# A nanobody against Rpo5

The target is DNA-directed RNA polymerase subunit Rpo5 from Candidatus Parvarchaeota.

Target sequence: MDIDIFANRLSPKYKILDSNEADSILLRFKCSRSNLPKIRMADPAVIALKANEGDILEITRASKTAGEAVYYRVVIR

Starting nanobody: QVQLQQSGGGLVQAGGSLRLSCAASGRTSNIALMGWFRQAPGKEREFVGGIQWSDGSTTYADSVRGRFTISRDDAKATVYLQMNSLKPEDTAVYYCATLLVYRDGGSKVLDYIWGQGTQVTVSS

All the structures and effects that follow come from computation, and none has been measured by experiment.

## CDR1 and the target's N-terminus

We begin with L33V, in the binder's CDR1, numbering residues sequentially along each chain. With this change introduced, predicted affinity holds steady. Leucine rests against the target's M1 and F6. The shorter valine keeps F6 and trades M1 for D2 and I3, while the binder's Q52 picks up hydrogen bonds to those same two residues. A little packing disappears in CDR3, so gains and losses may cancel. The starting design remains our parent, the best so far, on which the next change is made.

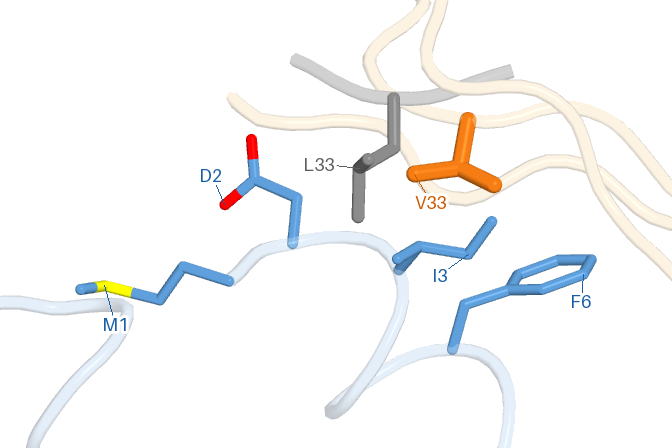
L33V beside target M1, D2, I3 and F6, with the old side chain gray, the new one orange and the target's residues blue. In every panel, a dashed line is a polar contact in that particular model; only those that persist from model to model count as bonds in the text.

## CDR3 along the target's strand

Now we look at L110M, and the predicted call is that it does little to binding. The binder's L110 shares a backbone hydrogen bond with the target's Y14 and sets its side chain among I5, Y14, A48 and L49. Methionine preserves nearly all of this, exchanging A48 for A45. A flexible hydrophobic side chain of similar size seems to fill the pocket about equally well, and the parent keeps its leucine.

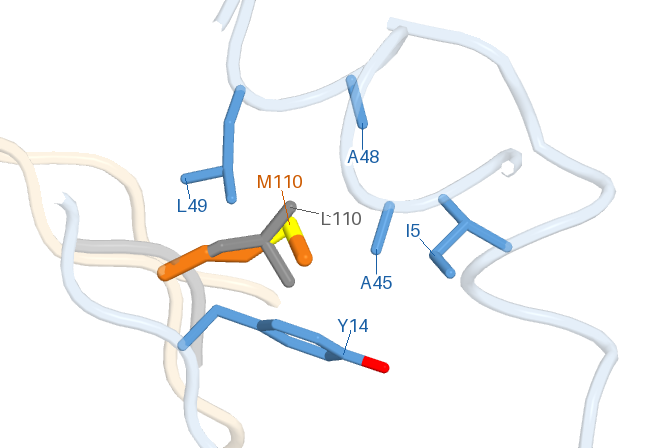
L110M among target I5, Y14, A45, A48 and L49.

For L110T, the computed verdict is a loss. The variant has no reliable placement on the target, so we cannot read its contacts. Threonine is shorter and more polar than leucine, and it plausibly leaves the pocket between target Y14 and L49 underfilled. Leucine stays.

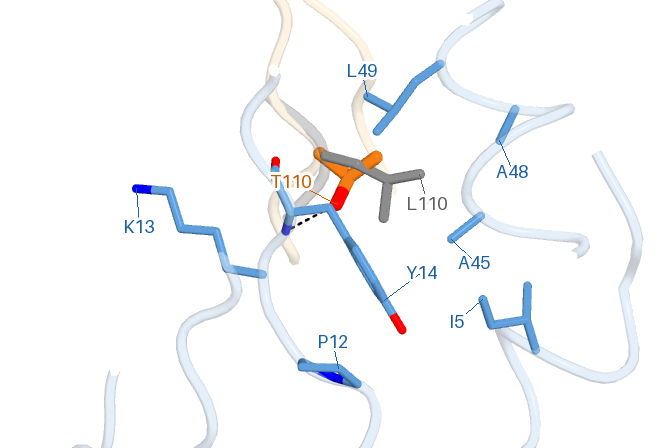
L110T with target I5, Y14, A48 and L49 among the surrounding residues.

Following L33Y/Q52L/D104E/S107T, the complex shows impaired predicted binding. In the parent, the binder's L33 and Q52 both touch target M1, and D104 only grazes K15. The binder's S107 lies against K15 and hydrogen bonds to E21 and the backbone of I16. The variant's position is too uncertain to show which of these survive. We cannot single out a culprit, and the whole set is dropped.

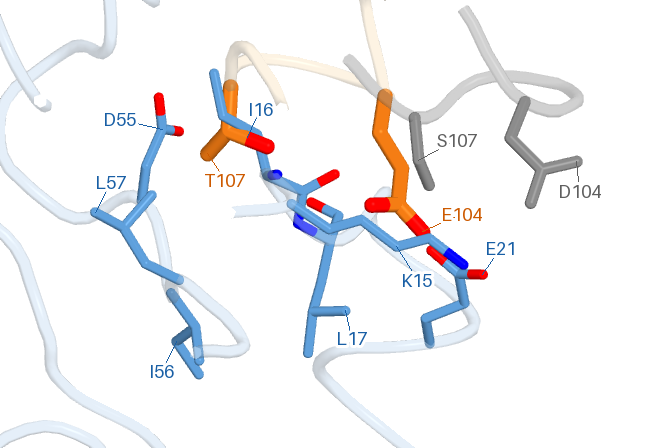
S107T and D104E near target K15, I16 and E21, with the variant laid onto the parent's pose.

If we introduce L33A/M34I/S107R/L110R, the forecast is weaker binding, again without a trustworthy pose. Alanine removes most of the side chain that meets target M1 and F6, whereas the binder's M34 had hardly any contact to lose. One arginine replaces the serine bonded to target E21, and the other brings a charge to the hydrophobic pocket by Y14. That charge is a reasonable suspect, though this step does not isolate it. The parent is unchanged.

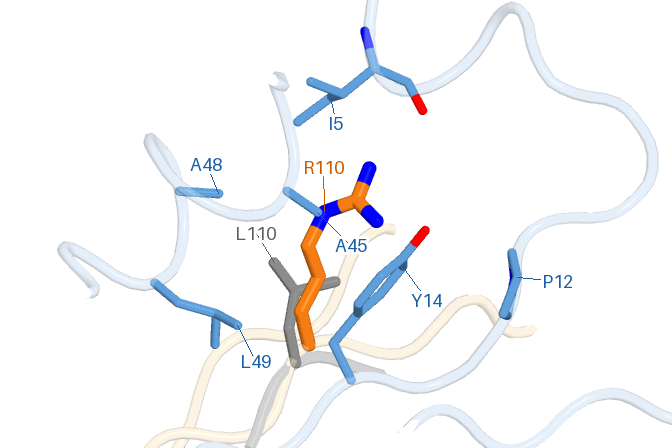
L110R near target I5, Y14, A45, A48 and L49.

## Around the target's F6 and the loop beyond

With G35K introduced, predicted affinity falls. The binder's G35 only brushes target F6, a ring surrounded by the binder's L33, F37, F47, A97 and L99. The lysine variant cannot be placed with confidence, but a long, charged side chain would probably crowd this nonpolar cluster. A residue with little contact may still matter for the room it leaves, and we keep glycine.

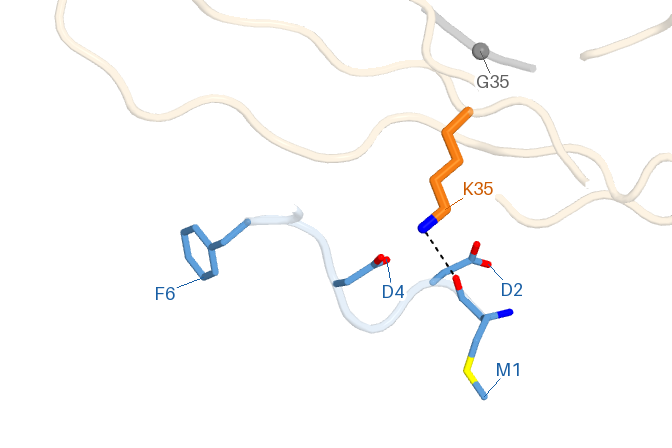
G35K near target M1, D2, D4 and F6.

Next we consider Y112Q, which is predicted to enhance binding. The binder's tyrosine lies against target I5, F6 and S11 and hydrogen bonds to the backbone of I5. Glutamine retains the F6 contact and makes its hydrogen bond to S11 instead. It touches less of the target, so perhaps a slimmer, flexible polar group fits this spot more comfortably than a ring. This variant becomes the parent.

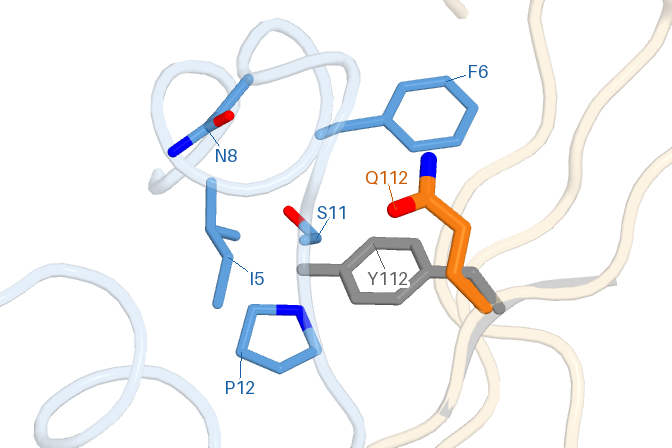
Y112Q beside target I5, F6, S11 and P12.

The computed verdict on L33F is a loss. Leucine meets target M1 and F6, while phenylalanine meets F6 and P44, and the whole binder shifts. New contacts form with target I47 and A48, but the binder's F47 comes away from F6, T59 from I3, and V109 from K15. The larger ring seems to be accommodated at the expense of the existing fit. We stay with leucine.

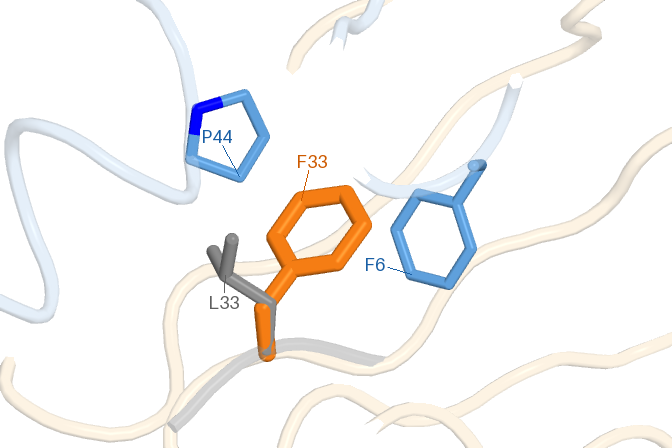
L33F with target F6 and P44, the parent laid onto the new pose.

Following D104E/Q112L, the complex shows improved predicted binding. The binder's D104 scarcely reaches target K15, but the longer glutamate forms a salt bridge with K13. At binder position 112, leucine gives up the contacts with F6 and S11, settling against target P12 with a hydrogen bond between their backbones. The binder's L99 also gains a contact with target L10. Either change could be responsible, and both pass into the new parent.

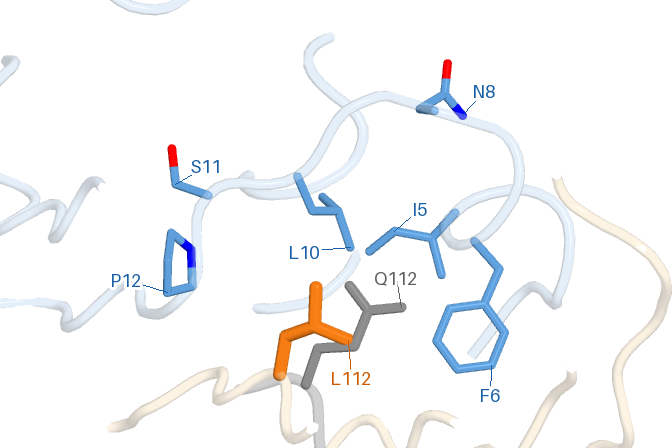
Q112L near target F6, L10, S11 and P12.

## CDR3 and its neighbours across the interface

If we introduce Y102R/E104Q/G106F/K108F, the prediction is a severe impairment. Binder positions 102 and 106 make little contact before or after. Glutamine at 104 removes the charge, and the salt bridge to target K13 is gone. The binder's K108 had hydrogen bonds to the backbones of target I16 and L49. Phenylalanine still touches L49, but its backbone pairs with Y14, and the binder adopts a different pose. Disturbed pairing along the strand may explain the loss, although we cannot separate the changes. None is kept.

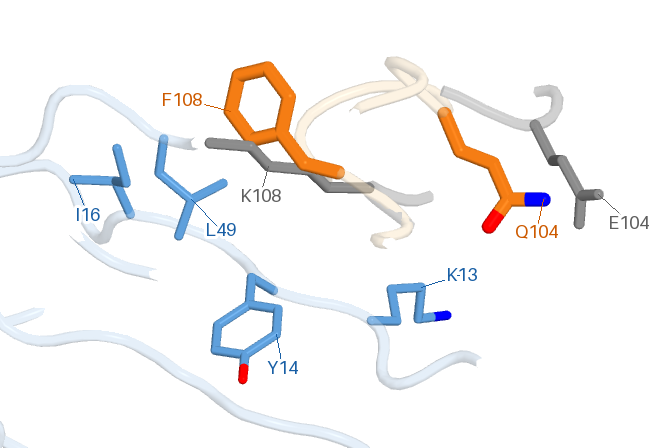
K108F and E104Q near target K13, Y14, I16 and L49, with the parent laid onto the new pose.

With Q52D/L112F introduced, predicted affinity drops sharply, and no dependable pose emerges. In the parent, the binder's Q52 hydrogen bonds to the backbone of target M1 and touches I3, while L112 sits on P12. Aspartate is shorter and puts a negative charge near the target's acidic D2 and D4. Phenylalanine returns a bulky ring to position 112. Either might be at fault, and the parent stands.

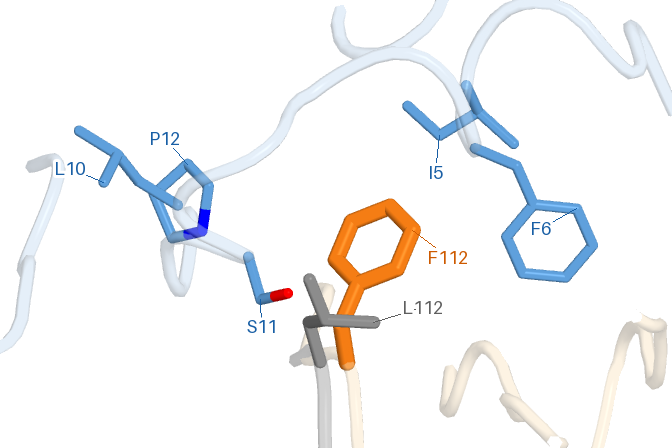
L112F near target I5, F6, S11 and P12.

We turn to N30G/S107N/D111E/L112Q, where the predicted call is stronger binding. Binder position 30 has no lasting target contact in either form. N107 reproduces the serine's contacts with target K15, I16 and E21, and E111 lies against K13 as aspartate did. The restored Q112 leaves target P12 to rest on F6 and hydrogen bond to its backbone. Elsewhere the binder's F37, A97 and K108 gain contacts with target A7, F6 and I16 respectively, while contacts with I3 and L10 are lost. The seating around F6 may be better, but no one change can claim the credit. This is our new parent.

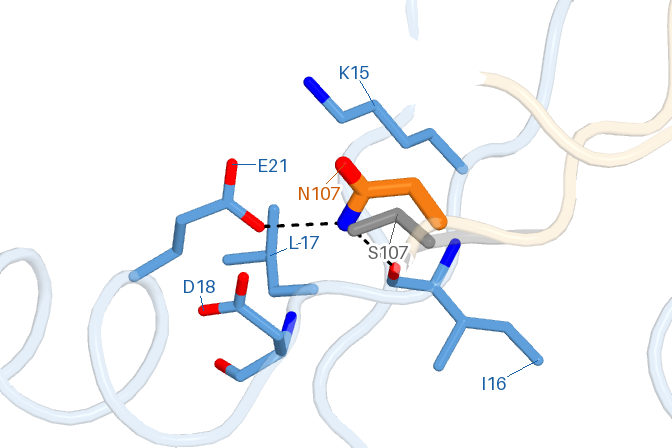
S107N beside target K15, I16 and E21.

For L110S, the computed verdict is a heavy loss. Serine keeps the backbone hydrogen bond to target Y14, but of leucine's packing against Y14, A45, A48 and L49, only L49 remains. More distant binder contacts with target M1 and I3 also disappear. Taken with methionine and threonine, this suggests that backbone pairing is not enough and that the pocket needs a sizeable hydrophobic side chain. Leucine is retained.

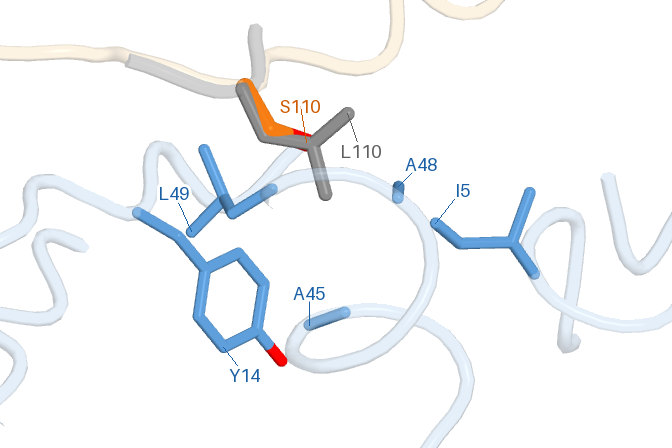
L110S among target Y14, A45, A48 and L49.

Following A32L/G50M/L99W/E111L, predicted binding is badly impaired, and the variant finds no convincing pose. In the parent, the binder's A32 touches target M1, G50 just reaches F6, and L99 contacts both. Enlarging all three probably overfills this region. Leucine at binder position 111 also removes an acidic neighbour of target K13. The individual effects are unknown, and we discard the set.

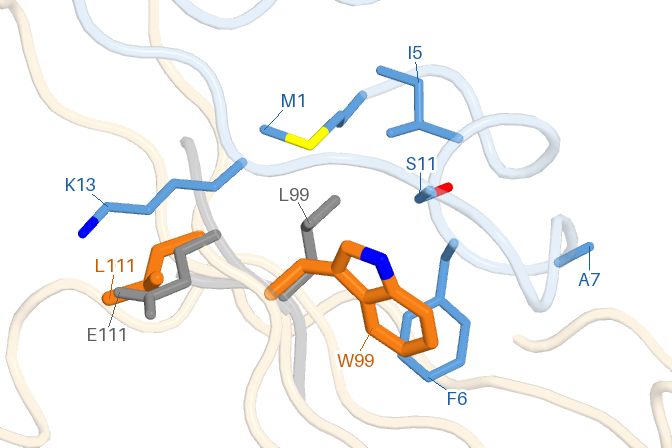
L99W and E111L near target M1, F6 and K13, with the variant laid onto the parent's pose.

If we introduce M34R/N107R/E111D/Q112Y, binding is expected to weaken. The binder's R107 does form salt bridges with target D18 and E21, but it lacks asparagine's hydrogen bond to the I16 backbone. R34 makes no consistent contact, D111 hardly reaches target K13, and Y112 lands on Y14 where glutamine held F6. The binder shifts toward target P44 and A48, and its L33 loses both M1 and F6. New salt bridges apparently do not compensate for this rearrangement, so we keep the parent.

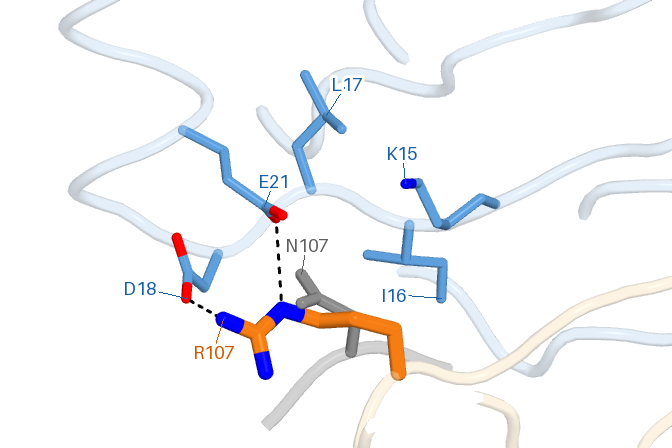
N107R near target K15, I16, D18 and E21.

## CDR2 and the target's I3

With T59S introduced, predicted affinity falls. The binder's threonine rests on target I3, whereas serine, lacking the methyl group, only skims it. The binder's F47, L99 and K108 also lose contacts with target A7, M1 and I16 respectively. That small hydrophobic contact may help steady the wider interface, and threonine stays.

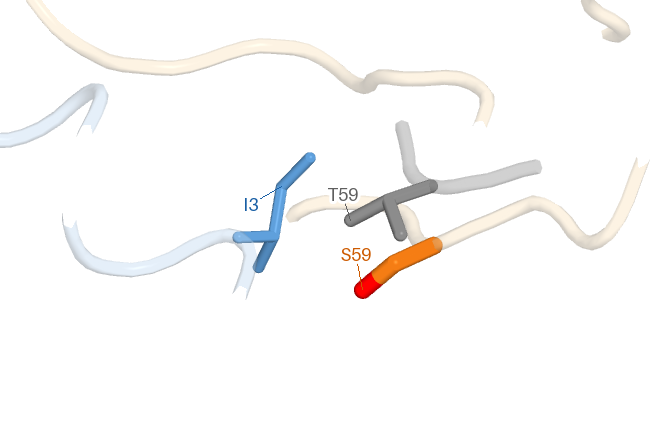
T59S beside target I3.

## The whole interface

The best design is the parent from step 12, which carries N30G/D104E/S107N/D111E/Y112Q relative to the start. It is predicted to bind far better than the starting nanobody, and its modelled interface is a confident one.

Final nanobody: QVQLQQSGGGLVQAGGSLRLSCAASGRTSGIALMGWFRQAPGKEREFVGGIQWSDGSTTYADSVRGRFTISRDDAKATVYLQMNSLKPEDTAVYYCATLLVYREGGNKVLEQIWGQGTQVTVSS

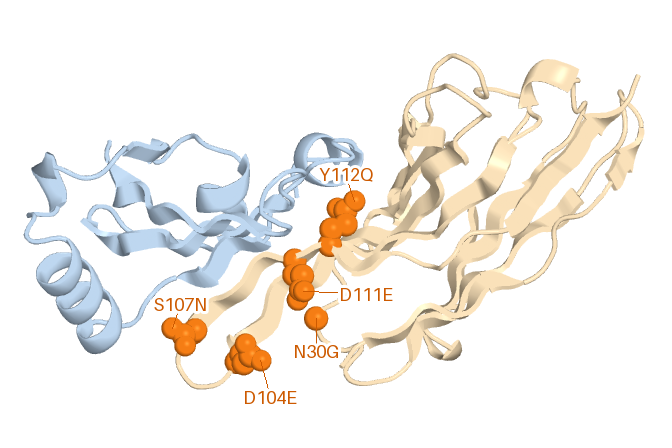
The whole final complex, with the target pale blue, the binder pale orange and the side chains that differ from the start as orange spheres.

So what does this target want? The predictions favor a close hydrophobic fit around its M1, I3, F6 and A7, supplied by the binder's A32, L33, F37, F47, T59, A97 and L99. Position 33 accepts leucine or valine, and position 59 prefers threonine to serine. At the margins, the binder's Q52 hydrogen bonds to the M1 backbone, and its E44 forms a salt bridge with target R9.

They also favor a CDR3 that runs along the target's strand, with binder K108 and L110 pairing backbones with target I16 and Y14. Position 110 needs a substantial hydrophobic side chain, leucine or methionine. Serine or asparagine at 107 can hydrogen bond to target I16 and E21, and glutamine does better than tyrosine at 112. Acidic side chains at 104 and 111 are compatible with the nearby target K13, though the E104 salt bridge is not among the final contacts and neither position was changed alone.

What the predictions disfavor is a small polar residue at binder position 110, added bulk or charge in the cluster around target F6, and new contacts that come at the price of shifting the binder off these two patches.